Client: My target is the molybdopterin synthase sulfur carrier subunit from an Actinomycetes bacterium: MPTIRIPPILRPEAGNNRQVETGGSTVREALNELVTTYPGLANRIFAGDELPQFLNVFIDGQDVRLFDGLDTAVSPGTTVILLPAVAGGAR

My starting antibody Fv is: VH: EVQLVESGGGLVQPGGSLRLSCAASGFTFNYHSIHWVRQAPGKGLEWVAKINAGGGTTYYADSVKGRFTISADTSKNTAYLQMNSLRAEDTAVYYCSRRGSGDLYLYFAYWGQGTLVTVSS VL: DIQMTQSPSSLSASVGDRVTITCRASQDISDKLAWYQQKPGKAPKLLIYSADNLQSGVPSRFSGSRSGTDFTLTISSLQPEDFATYYCQQVDNTSPYTFGQGTKVEIK

Folding the sequences together gives this model.
Amino acid sequence: MPTIRIPPILRPEAGNNRQVETGGSTVREALNELVTTYPGLANRIFAGDELPQFLNVFIDGQDVRLFDGLDTAVSPGTTVILLPAVAGGAR
Amino acid sequence: EVQLVESGGGLVQPGGSLRLSCAASGFTFNYHSIHWVRQAPGKGLEWVAKINAGGGTTYYADSVKGRFTISADTSKNTAYLQMNSLRAEDTAVYYCSRRGSGDLYLYFAYWGQGTLVTVSS
Amino acid sequence: DIQMTQSPSSLSASVGDRVTITCRASQDISDKLAWYQQKPGKAPKLLIYSADNLQSGVPSRFSGSRSGTDFTLTISSLQPEDFATYYCQQVDNTSPYTFGQGTKVEIK
């Protein structure tokens, strides 16, 4: 199962977990399962059907927007890192 | 540099089968979707299918669903389009394509040269 | 399904002319629209993404604009290498990815 690493600022909405195992074969599917489990994350993880500008998602140390974005493939050994975007700000 | 090279086109009778290949290089294949887009002679572009190369998730246009199967071999960085029960209206140049990166990640920035499939008696 | 209605289907123009091509989406697609150029025997080439952003290497005589669900590709001063077929494409929603039927720009 893919593993999603939760940044400290999102952990209160993720049951105070540092990481969560999810199903799915894409970043979108993994994040949808995360949001289904922890609904308070919905507006922190998605802006409509896209990633918000204030959140970066990394696989193998690289932003998924360099690949296929939310449609980027994940596998059982994949760690998906959620990281607040410094340049994007909270607004 | 990103390269996509199609092969496997040819002449086939209605009801026949053909397998196309899209050999990819210059990028991390497992992290991208590969798309097939076709163009009938003198006509416009029609999206056909996509595969998420690493995860294997597939999507098809209604016009080919049940007849075409897209697949990928990540050890060879190659996507395939297996076309069965071919019809005359499947005659087209078939392109494989990949979406761009960064600001371009929704848009088809990379295209192969195309391979011609002719379905005729 | 989102339908893309492109007009005109063809046009004839002279070098130096201002050319406009329009594309209408059957529903709101935000700015998620691309324009492609295709020359005979070649694959499509991305010109404009997100409705009005020029792809790298595309001459500044090309521009895109959006008004609601109506999108326009403009060539401010047509050059000999611009005679080609142009397609719009919507990329809103995951499936299907739909193209306009194309506009052939021919030399007068």

Consultant: Nothing here is measured; every structure and effect on binding is a model's prediction.

Client: Numbering each chain sequentially, the first mutant has heavy-chain G55N in CDR-H2 and Y105N in CDR-H3. The starting design has no reliable pose to show their old contacts. Does it lose affinity?

Consultant: No, it gains predicted affinity and becomes the running best. Asn55 hydrogen-bonds to target Ser25, and Asn105 to the backbone of target Arg65 and Phe67. Amides suit exposed backbone, though either mutation could be responsible.

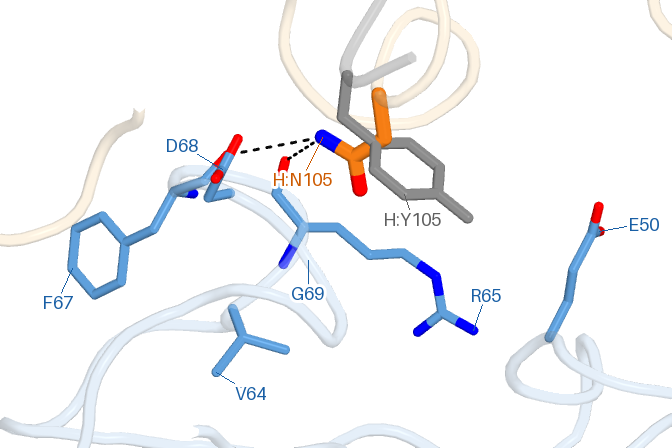
Heavy-chain Y105N near target Arg65 and Phe67, with the old side chain gray, the new one orange and target residues blue. Dashes in these pictures mark polar contacts in a single prediction; the text counts only contacts that most of the models share.

Client: Light-chain D92R replaces a CDR-L3 aspartate with no stable contact. Does it outperform the running best?

Consultant: Yes, it is predicted to, so it carries forward. Arg92 forms a salt bridge with target Asp49, which light-chain Lys32 gives up. Positive charge probably suits this acidic loop.

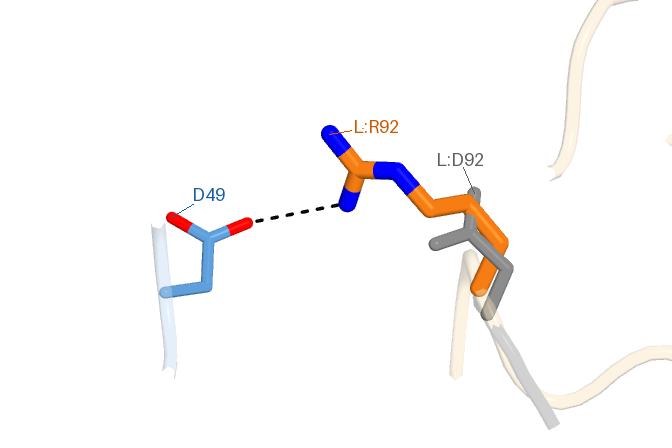
Light-chain D92R beside target Asp49.

Client: Next come heavy-chain T57I, where threonine grazes target Ser25, and light-chain R92K, at that salt bridge. Would dropping this mutant mean missing a better binder?

Consultant: No, predicted binding is about the same, so the running best stands. Ile57 still only grazes Ser25, and Lys92 keeps the bridge, suggesting either positive residue serves.

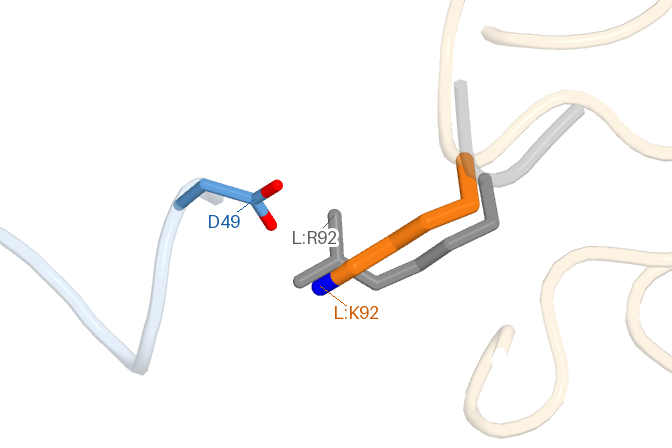
Light-chain R92K beside target Asp49.

Client: Take heavy-chain T28L and G54L with light-chain V91A. Only Gly54 touches the target, brushing Ala73. Gain, loss, or wash?

Consultant: A predicted wash, so none is kept. Leu28 packs against target Phe67, and Leu54 against Ala73 and Val74. However, heavy-chain Arg99 loses its salt bridge to target Asp68, and heavy-chain Asn52 its hydrogen bond to Asp71, perhaps offsetting the packing.

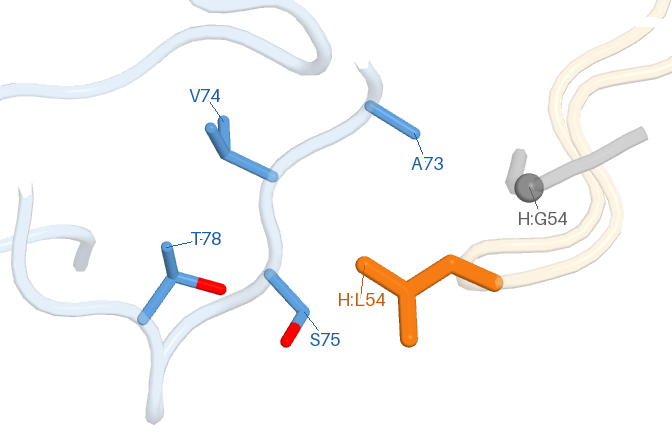
Heavy-chain G54L beside target Ala73 and Val74.

Client: Heavy-chain N55G removes the asparagine that bonds to target Ser25's backbone and rests on Ala73. Is that neutral?

Consultant: No, it is predicted to be detrimental, and Asn55 stays. Glycine merely brushes Ala73. This lone mutation shows that the asparagine contributes, probably through its hydrogen bond and packing.

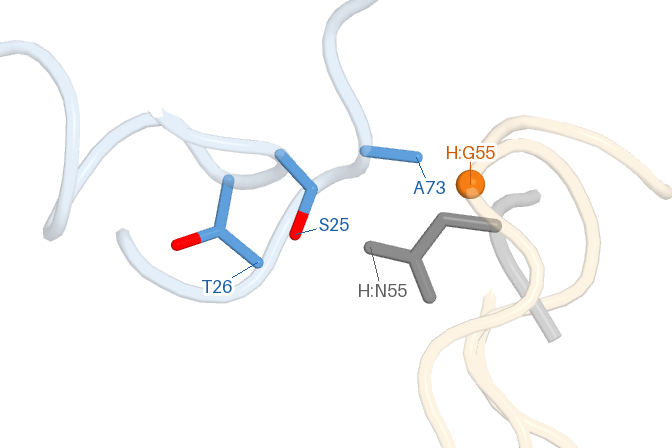
Heavy-chain N55G near target Ser25 and Ala73.

Client: Now combine heavy-chain N55R and S101I with light-chain K32H. Asn55 and Ser101 bond to the backbone of target Ser25 and Leu66 respectively, and Lys32 pairs with Glu50. Does binding rise?

Consultant: No, predicted binding falls sharply, and we keep none. The pose shifts. Arg55 still bonds to Ser25, but Ile101 only packs on Leu66, and light-chain salt bridges to Glu50 and Asp49 vanish. Those polar losses may explain it, though the blame can't be divided.

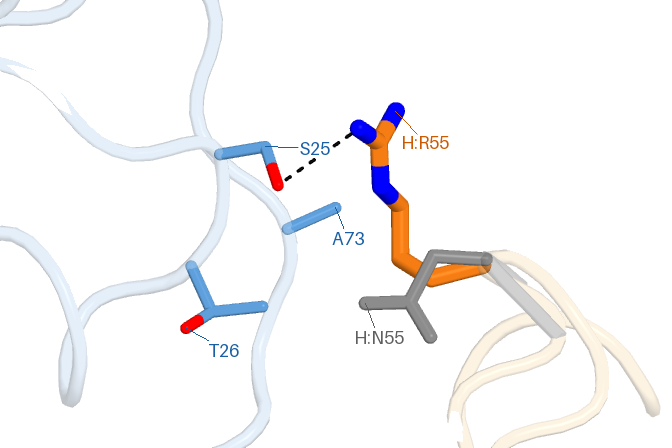
Heavy-chain N55R near target Ser25 and Ala73, with the old binder laid onto the new pose.

Client: Heavy-chain G54L and light-chain V91A return, with light-chain P96Y. Gly54 brushes target Ala73; the others lack steady contacts. Does this mutant lose affinity?

Consultant: No, it gains predicted affinity and becomes the running best. Leu54 covers target Ala73, Val74 and Ser75, and heavy-chain Asn55 adds a bond to Val74's backbone. Neither light-chain residue makes steady contact. The earlier mutant with G54L only tied, so Tyr96 may help indirectly, but the contacts don't show how.

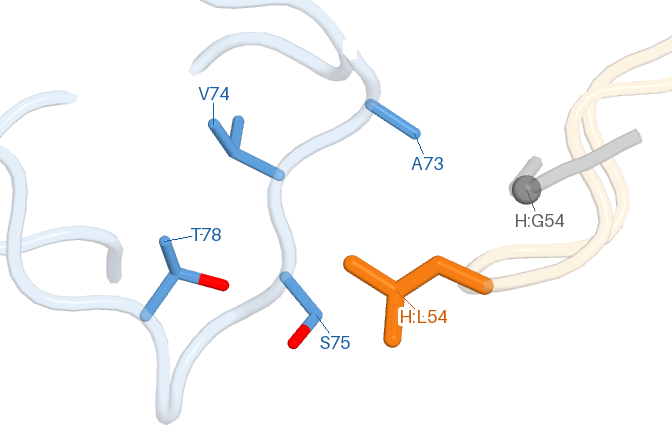
Heavy-chain G54L beside target Ala73, Val74 and Ser75.

Client: Heavy-chain T28L in CDR-H1 and L104P in CDR-H3 replace residues with no steady contact. Does the pair outperform the running best?

Consultant: Yes, in the prediction, and both carry forward. Leu28 packs against target Phe67, and heavy-chain Arg99 regains its bridge to Asp68. Pro104 makes no lasting contact but might stiffen the loop. Their shares can't be separated.

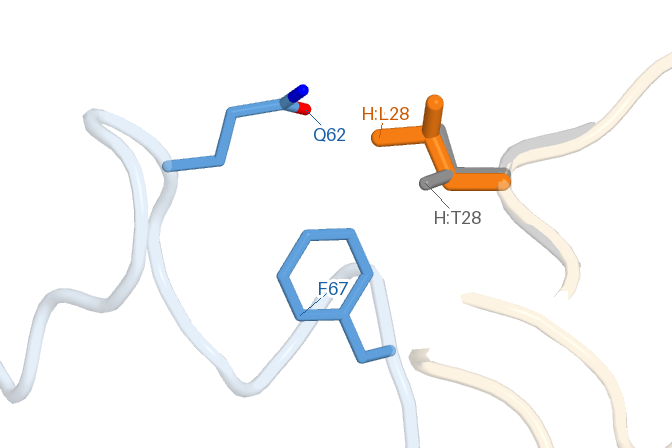
Heavy-chain T28L beside target Phe67.

Client: I'm tempted to drop heavy-chain L28T with N55S. Leu28 rests on target Phe67, and Asn55 bonds to the Ser25 and Val74 backbone. Would I miss a better binder?

Consultant: No, drop it; predicted binding declines. Thr28 loses Phe67, and Ser55 only skims the target. Both are probably too short to keep the old contacts.

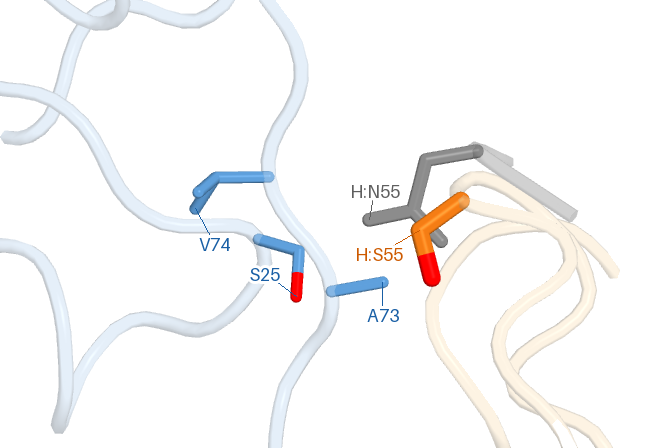
Heavy-chain N55S near target Ser25 and Val74.

Client: Quick check on heavy-chain Y31L, H32K and R99K. Tyr31 packs on target Ile59, Asp60, Phe67 and Thr72, His32 on Phe67, and Arg99 bridges Asp68 and Asp71. Gain, loss, or wash?

Consultant: A large predicted loss, so the running best stays. No reliable pose remains. Losing the rings around Phe67 could matter, as could losing arginine's broad charged group, but neither is isolated.

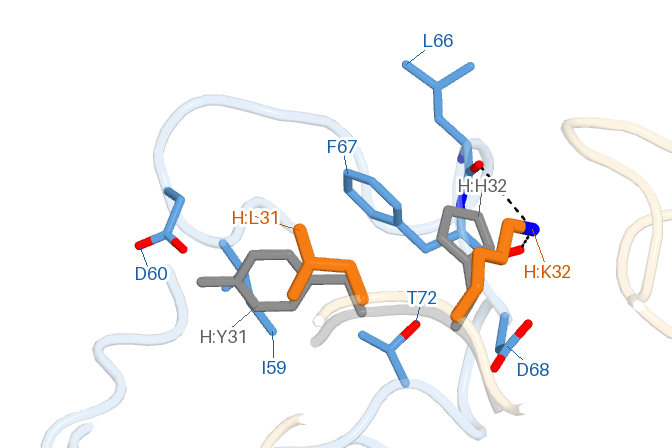
Heavy-chain Y31L and H32K near target Ile59, Phe67 and Thr72.

Client: Is heavy-chain H32L with N105D neutral? His32 lies against target Phe67, and Asn105 bonds to Arg65's backbone.

Consultant: No, it is predicted to be very detrimental and is discarded. There is no trustworthy pose. Aspartate can't donate asparagine's hydrogen bond and might repel target Asp68, though losing histidine may also hurt.

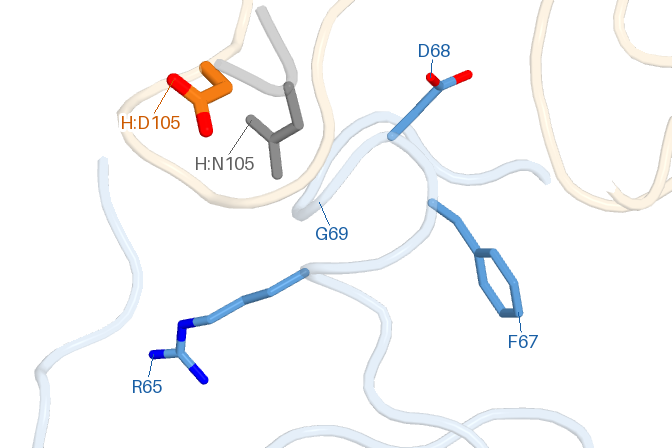
Heavy-chain N105D near target Arg65 and Asp68.

Client: Determine whether binding rises after heavy-chain H32V alone, at that Phe67 contact.

Consultant: No, it falls in the model, so His32 stays. Val32 still packs on Phe67 and adds target Asp68, so the contacts don't explain the decline. Histidine's flat, polar ring may fit better, consistent with the lysine and leucine mutants.

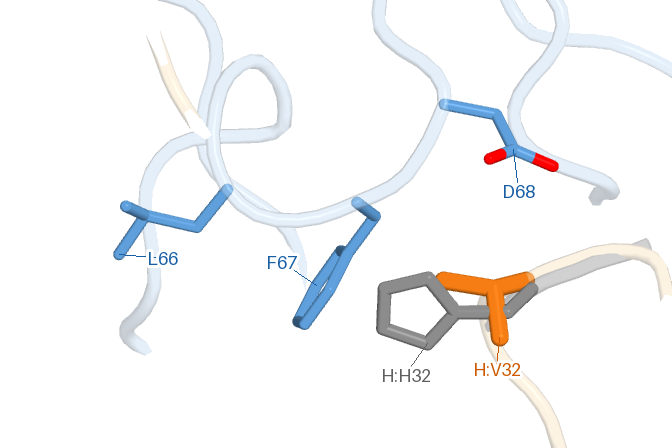
Heavy-chain H32V beside target Phe67 and Asp68.

Client: Consider heavy-chain N30Q and L54W with light-chain K32Y. Asn30 grazes target Ala73, Leu54 covers Ala73 through Ser75, and Lys32 pairs with Glu50. Is affinity lost?

Consultant: Yes, predicted affinity drops steeply, and none is kept. The model finds no convincing pose. Tryptophan may be too bulky, and tyrosine can't form the salt bridge, but the cause is uncertain.

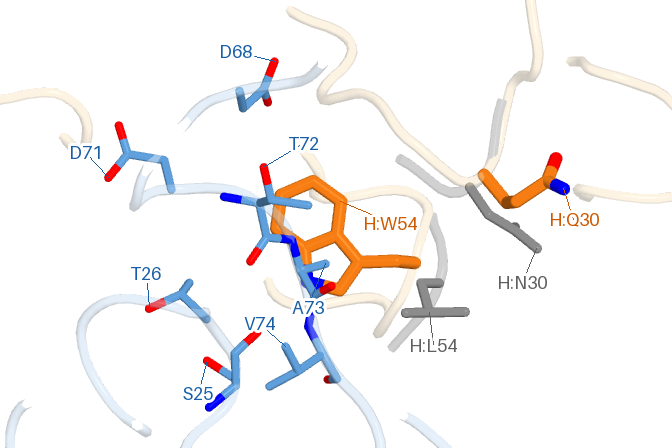
Heavy-chain L54W and N30Q near target Ala73 and Val74, with the mutant laid onto the earlier design's pose.

Client: What about heavy-chain N52Y and L54R with light-chain R92Y? Asn52 and Leu54 both pack on target Ala73, and Arg92 pairs with Asp49. Does this outperform the running best?

Consultant: No, it is predicted to underperform and is set aside. Tyr52 bonds to target Asp71's backbone, and Arg54 reaches Asp60 and Thr78. But packing on Val74 and Ser75 goes, and Tyr92 only skims Asp49. The new polar contacts apparently don't compensate.

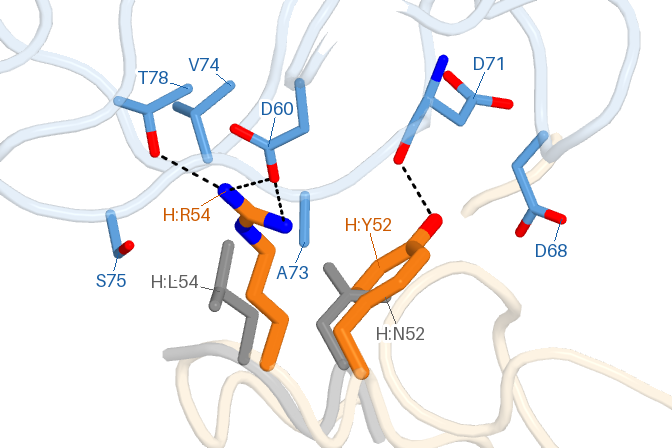
Heavy-chain L54R and N52Y near target Asp60, Asp71, Ala73 and Thr78.

Client: Heavy-chain N52G and N105V replace the asparagines touching target Ala73 and Arg65's backbone, respectively. Would dropping this mutant mean missing a better binder?

Consultant: No, drop it; predicted binding declines sharply. Gly52 loses contact, while Val105 packs on target Asp68 and heavy-chain Arg99 stops doing so. Like aspartate, valine can't donate a side-chain hydrogen bond, a plausible cause, though neither was tried alone.

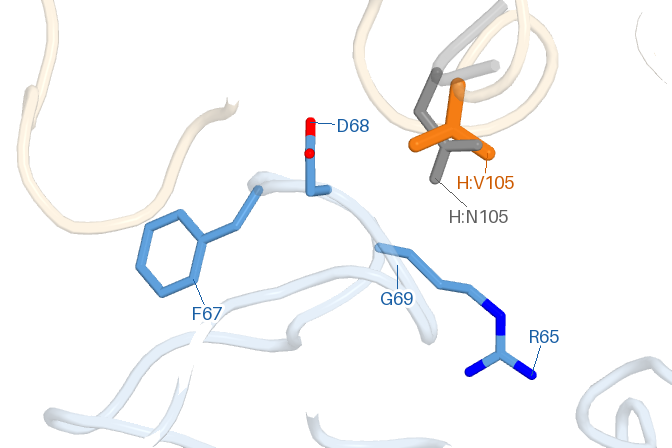
Heavy-chain N105V near target Arg65 and Asp68.

Client: Which design is best overall?

Consultant: The one with heavy-chain T28L, G54L, G55N, L104P and Y105N, plus light-chain V91A, D92R and P96Y. It has a confidently modelled interface and far better predicted binding than the start: VH: EVQLVESGGGLVQPGGSLRLSCAASGFLFNYHSIHWVRQAPGKGLEWVAKINALNGTTYYADSVKGRFTISADTSKNTAYLQMNSLRAEDTAVYYCSRRGSGDPNLYFAYWGQGTLVTVSS VL: DIQMTQSPSSLSASVGDRVTITCRASQDISDKLAWYQQKPGKAPKLLIYSADNLQSGVPSRFSGSRSGTDFTLTISSLQPEDFATYYCQQARNTSYYTFGQGTKVEIK

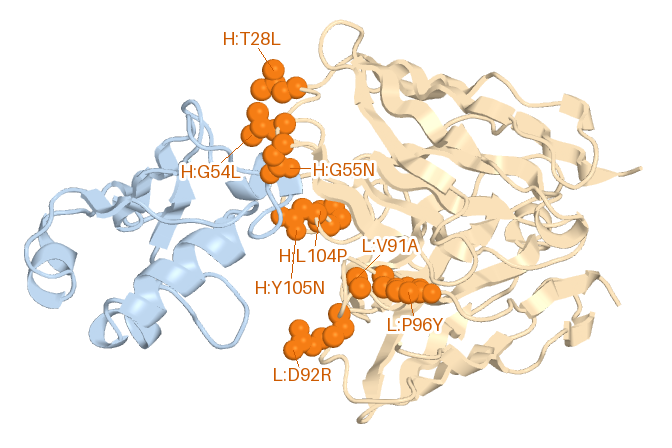
The final complex, with the target pale blue, the binder pale orange and side chains that differ from the start as orange spheres.

Client: So what does this target want?

Consultant: The predictions favor surrounding target Phe67 with heavy-chain Leu28 and the rings of Tyr31 and His32. Along that same helix, they favor small hydrogen-bond donors: heavy-chain Asn105, Ser101 and Ser33, facing Arg65, Leu66 and Asp68. The target's Ala73 to Ser75 loop suits moderate hydrophobic bulk at heavy-chain 54, flanked by Asn52 and the backbone-binding Asn55.

The target's acidic residues favor positive partners: heavy-chain Arg99 for Asp68 and Asp71, light-chain Lys32 for Glu50, and arginine or lysine at light-chain 92 for Asp49.

The predictions argue against shrinking heavy-chain Asn55 or replacing His32. Less certainly, since these mutations came in groups, they disfavor tryptophan or arginine at heavy-chain 54, aspartate or valine at 105, and removing the light-chain positive charges.